A tryptophan on one of the target's helices was the landmark of this site, a broad aromatic ring with glutamates, a histidine and a pair of threonines close by. The target was the bacterial ATP-dependent Clp protease adaptor ClpS, and the binder was a helical minibinder of 77 residues. All structures here were modeled, and every statement about binding is a prediction drawn from those models, with nothing measured.

Target sequence: MNSGWETYSPVVDEQTKTEKSPSDSTTLDSPMRVILFNDDIHTFDEVIAQLIKATGCTSSKAEALAWEVHTTGKAVCYEGELSECLRVSGVLEEIGLHTQIEP

Starting binder: GPPAASDYAYGMRKPMPEALEVVRAALRRLIAQEPKNPELLRIRREARRLLAEIDRLSRRELMRRVMSIRRRFLRAQ

Folding the sequences together gives this model.
């Protein structure tokens, strides 16, 4: 338990959830990662546009990610807390891209 | 925001420097493999040629060359 810096007194009402710690985006080991997989269906331009939409990255970064996916088969396209990774994955999958979220 | 002029002309432009480094790394990995048959030797030769020309290619030209090499490489494995 910590003290001082956390002045919280003990009485916790019906919200007694243990803080989910570090298995979120700021986890003890690493943030969660969204992996984008290559496919033979989508054009480069479609992938780039969707990466920008999902992650807010620059077009330069999106182009580099698309090339990495194409040349290596997959790439980490986003790192962050789980809820953000779920959002990003959802946006990518709106057009049928395949993704996976990993610690 | 509104589409920038570069979006619809993207294939005609040169690849961004970061993207070029990704492609160079992939070509170097392929070139480093010892070819076990004549087709893989021809593919390595083409990859070397592409690597030497890479800074002079448009995005479309680079994509076409890389896709050809990738397709041939996977088939020849």

The starting binder had no reliable pose on the target. It served as the first template, meaning the best design so far, on which each new design was built and against which it was compared.

M16P, in the binder loop leading into helix 2, scored far above the starting sequence. The binder now settled into a defined position, with Pro16 resting against the target's Ser60 and Glu63. Proline restricts the backbone and offers a compact nonpolar ring, so it may have steadied the loop in a shape that suited this end of the site. This design became the template.

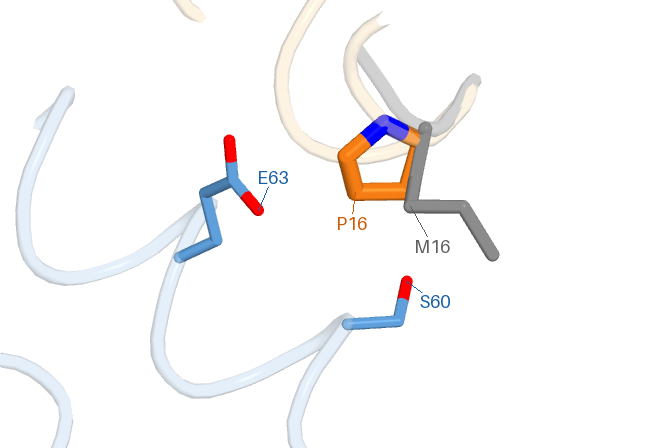
M16P beside the target's Ser60 and Glu63, with the old side chain gray, the new one orange and the target's residues blue. Only one of the repeated predictions is pictured each time, with dashes for its possible hydrogen bonds; the text goes by what most predictions agree on, which may be fewer bonds.

M67E, in binder helix 4, was predicted to weaken binding greatly. Met67 had lain against the target's His70, and with glutamate there the model could no longer place the binder with confidence. Trading a flexible nonpolar side chain for a charged one probably removed packing that this template relied on. The edit was not kept.

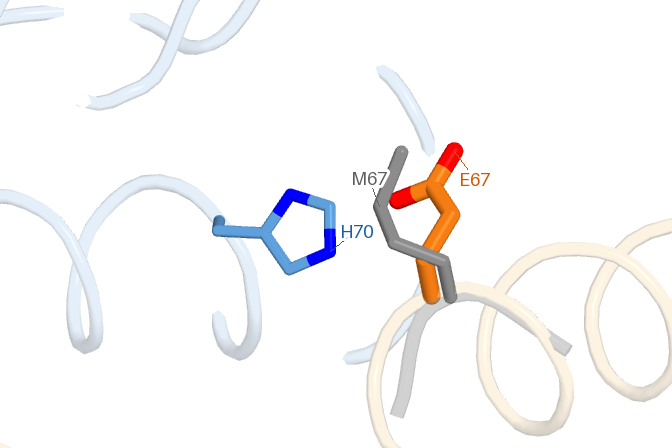
M67E and the target's His70.

With V66D, also in helix 4, the binder was much less likely to bind, by the model. Val66 had touched both Trp5 and Trp67 of the target, and the variant had no dependable pose. A carboxylate is costly to take out of water, and the neighboring aromatic rings presumably offered little in return. The template was unchanged.

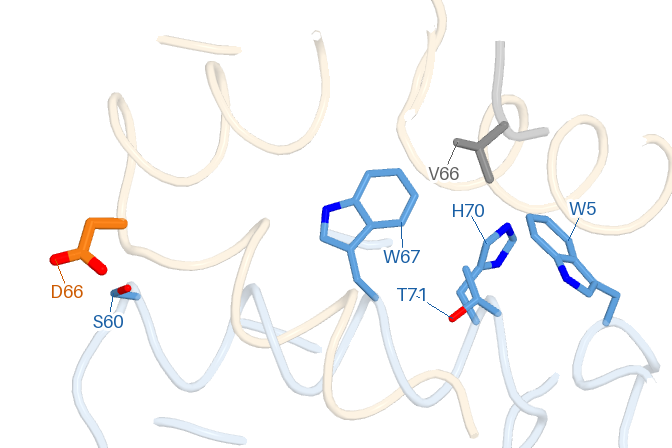
V66D among the target's Trp5, Trp67, His70 and Thr71.

R29Y, in helix 2, scored far below the template. The binder's Arg29 had only grazed the target's Thr71 and Thr72, yet the pose became uncertain when it was replaced. Such light contact did not explain so large a loss, though a rigid ring may have fitted this polar edge less well than a flexible arginine. Arg29 stayed.

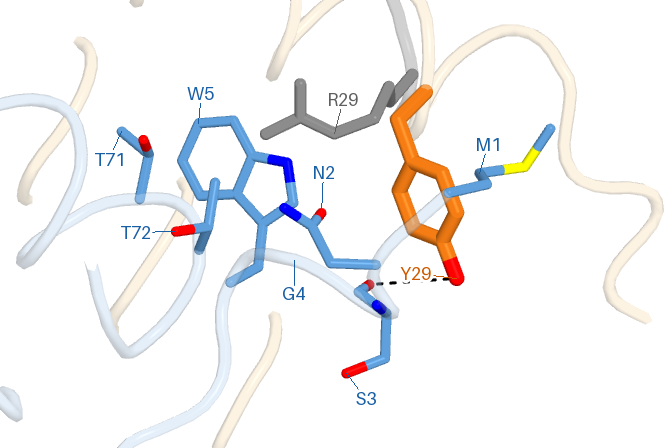
R29Y with the target's Thr71, Thr72 and N-terminal residues Met1 to Trp5.

The pair L30I/L62K was predicted to be very harmful. Binder Leu30, in helix 2, had packed against the target's Trp5, and Leu62, in helix 4, against its Trp67; no clear pose survived the change. Putting a charged lysine in place of a nonpolar contact with tryptophan looked the more drastic edit, but their effects could not be separated. Neither was carried forward.

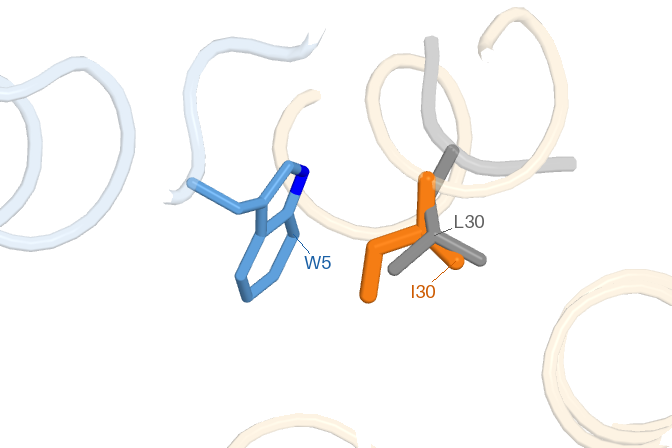
L30I beside the target's Trp5.

L30V/Q77N scored below the template. Binder Leu30 had reached the target's Trp5, and Gln77, at the binder's C-terminus, had brushed its Ser3. Neither replacement kept a consistent contact with the target. Both side chains were shorter by a carbon, so lost reach was a plausible cause, with the share of each unknown. The pair was dropped.

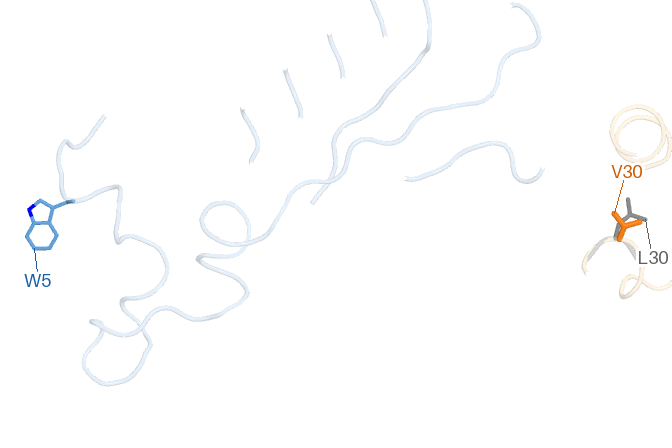
L30V and the target's Trp5.

R59A/F73G, both in helix 4, was predicted to weaken binding severely. The binder's Arg59 had lain against the target's Glu63 and formed a salt bridge with it, while Phe73 had covered Ser3 and Trp5. The variant could not be positioned reliably. It had given up a charge pair and an aromatic contact and gained a glycine, which tends to loosen a helix, and any of these could have mattered. The template stood.

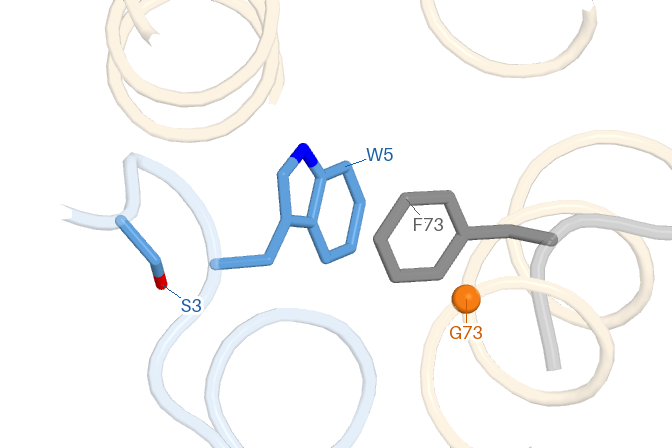
F73G near the target's Ser3 and Trp5.

M63F/M67E, again in helix 4, made the binder far more likely to bind, by the model. Phe63 sat against the target's Phe44 and Trp67, as Met63 had, but presented a flat, rigid ring to those aromatic neighbors. Glu67 made a hydrogen bond to the target's His70 in place of the methionine's packing. The binder's Arg70 also gained a hydrogen bond to His70 and a contact with Gly4.

M67E alone had been very harmful on the same template, so the phenylalanine made the difference between those designs. It may have anchored the helix well enough for the glutamate to find a partner. Whether Glu67 itself added anything remained open, since M63F was not tried alone. Both edits entered the template.

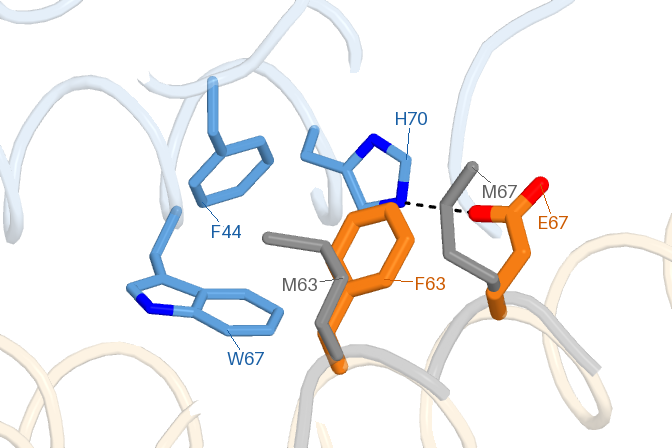
M63F/M67E with the target's Phe44, Trp67 and His70.

R59K/F63Y scored far below the new template. The binder's Arg59 had paired with the target's Glu63, and Phe63 had nestled against Phe44 and Trp67; after the edits the placement was no longer trustworthy. Lysine kept the charge but lacked arginine's broad hydrogen-bonding head, and tyrosine added a hydroxyl to a largely nonpolar contact. Either could have been responsible, and both were discarded.

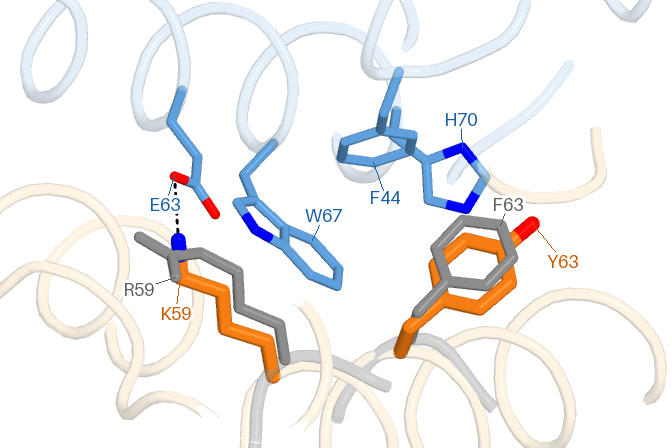
R59K/F63Y with the target's Phe44, Glu63, Trp67 and His70.

V22P was predicted to do great harm. Val22, in binder helix 2, had fitted against the target's Ala64, Trp67 and Glu68, and the variant lacked a settled pose. Proline had suited the loop at position 16, but within a helix it removes a backbone hydrogen bond and tends to cause a kink, which probably disturbed this central contact. Valine was retained.

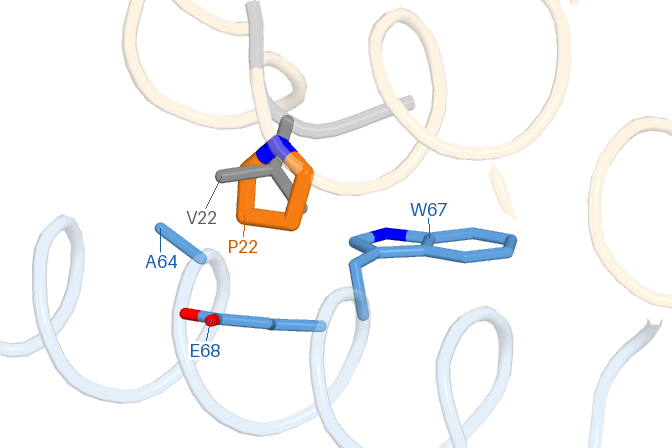
V22P facing the target's Ala64, Trp67 and Glu68.

R70K, in helix 4, was predicted to strengthen binding. The binder's Arg70 had touched the target's Gly4, Trp5 and His70, with a hydrogen bond to His70 and a salt bridge to Asp40. Lys70 kept the His70 hydrogen bond, packed against Ser3, Trp5 and His70, and bonded to the backbones of Ser3 and His70. The salt bridge disappeared, as did a hydrogen bond from the binder's Gln33 to the Trp5 backbone. In this pose, the smaller charged tip may have fitted among the backbone groups well enough to outweigh those losses. Lys70 joined the template.

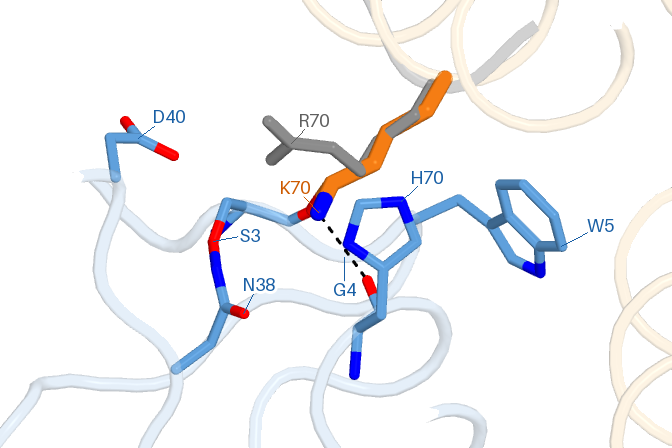
R70K with the target's Ser3, Gly4, Trp5, Asp40 and His70.

L62Q left the binder much less likely to bind, by the model. Leu62 had pressed against the target's Trp67, and glutamine, similar in size but polar, gave no convincing pose. Together with the earlier design containing L62K, this suggested that the position needed a nonpolar surface against the ring. The edit was set aside.

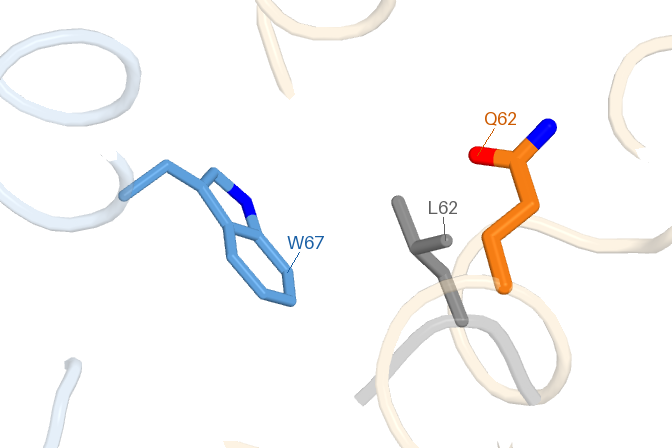
L62Q beside the target's Trp67.

P16S/V22Y/V66R/E67R scored far below the template. On the target, Pro16 had contacted Ser60 and Glu63, Val22 had met Ala64, Trp67 and Glu68, Val66 had touched Trp5 and Trp67, and Glu67 had bonded to His70. The model found no firm placement for the variant. A looser loop, crowding at position 22, a charge at 66 and a reversed charge at 67 were all possible causes. None of the edits was kept.

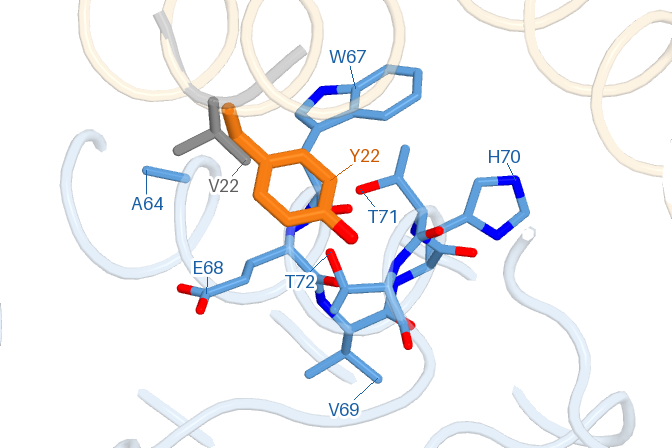
V22Y with the target's Ala64, Trp67, Glu68 and neighboring residues.

P15Y, in the binder loop before helix 2, was predicted to weaken binding sharply. Pro15 had made only glancing contact with the target's Glu63, so the contacts did not account for the loss of a defined pose. Its role may have been to shape the loop together with Pro16. The template kept its proline.

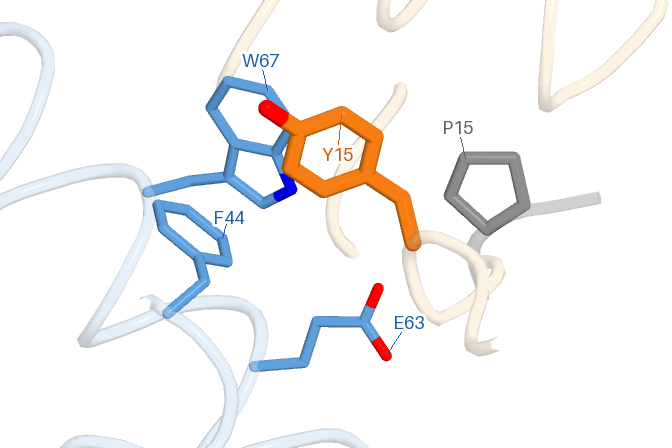
P15Y near the target's Phe44, Glu63 and Trp67.

For P15E/K70Y, the prediction was again one of severe harm. Besides removing Pro15 and its faint contact with the target's Glu63, the design replaced Lys70, which had hydrogen-bonded to Ser3 and His70 and packed on Trp5. The pose became unreliable. Tyrosine could hardly have copied lysine's charged tip, but replacing Pro15 alone had already been very harmful, so the loss could not be pinned on position 70. Both edits were dropped.

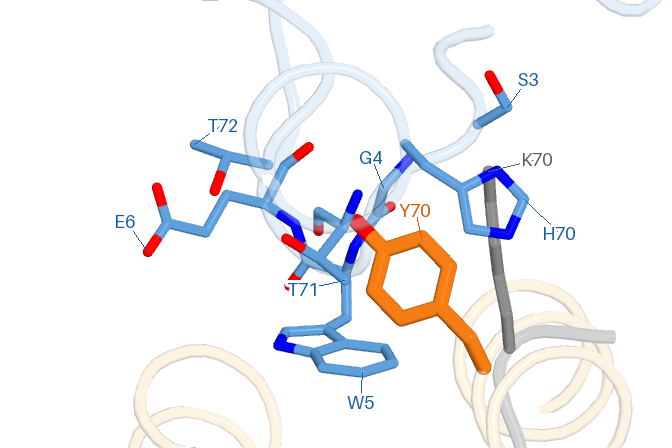
K70Y with the target's Ser3, Trp5, His70 and nearby residues.

D7S/A26Y/E46D/K70R scored above the template. Binder positions 7, in helix 1, and 46, in helix 3, had no lasting target contact before or after. In helix 2, Ala26 had touched the target's Trp5 and Thr71 and made a backbone hydrogen bond to Trp5, whereas Tyr26 packed only on Thr71. The restored Arg70 kept its packing and hydrogen bond with the target's His70, but not the lysine's contacts with Ser3 and Trp5.

The pose shifted, and the binder's Leu27, Leu30 and Val66 also parted from Trp5. The bulky tyrosine may have displaced the target's N-terminal stretch, although no edit was isolated. Lysine had scored above arginine at position 70 earlier, so either that preference depended on the surroundings or the other edits outweighed it. The whole set was kept.

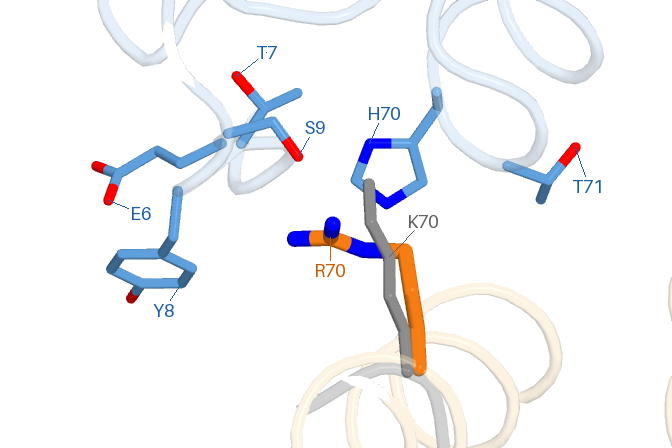
K70R with the target's His70, Thr71 and Glu6 to Ser9.

That design was the best overall. It scored far above the starting binder and had a confidently predicted interface, carrying D7S/M16P/A26Y/E46D/M63F/M67E, with position 70 back at its original arginine.

Final binder: GPPAASSYAYGMRKPPPEALEVVRAYLRRLIAQEPKNPELLRIRRDARRLLAEIDRLSRRELFRRVESIRRRFLRAQ

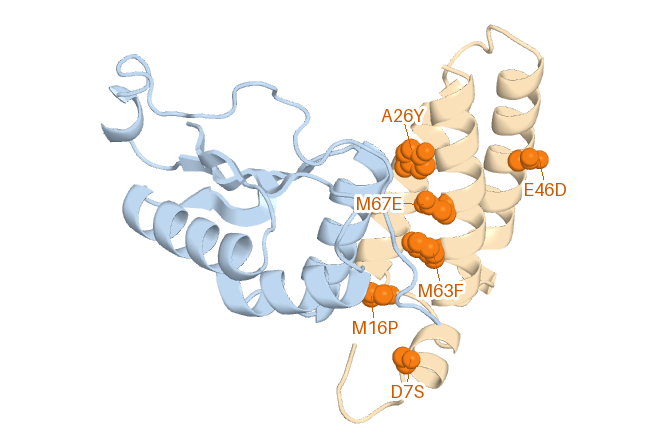
The whole final complex, with the target pale blue, the binder pale orange and the side chains that differ from the start as orange spheres.

Taken together, the predictions favored a nonpolar cradle for the target's Trp67, built from binder helices 2 and 4. Val22, Val23, Leu62 and Val66 supplied aliphatic surface, and Phe63 supplied an aromatic ring that also reached the target's Phe44 and His70. At one end of the site, the models favored prolines at binder positions 15 and 16, with Pro16 against the target's Ser60 and Glu63.

Polar partners surrounded this core. The target's Glu63 took a salt bridge from Arg59 and a hydrogen bond from Tyr10, and its His70 took hydrogen bonds from Glu67 and Arg70. Binder position 70 accommodated either lysine or arginine, while Glu67 was favored only in company with Phe63. At the far edge, Tyr26 lay on the target's Thr71 and Arg29 bonded to its Thr72. Contact with the target's Trp5 proved dispensable in the final pose.

The predictions argued against polar or charged side chains at binder positions 62 and 66, proline within helix 2 at position 22, tyrosine at 29, and replacing Pro15. Designs that changed Arg59 or put tyrosine at 63 or 70 also scored far lower, although those edits were only tried in combination.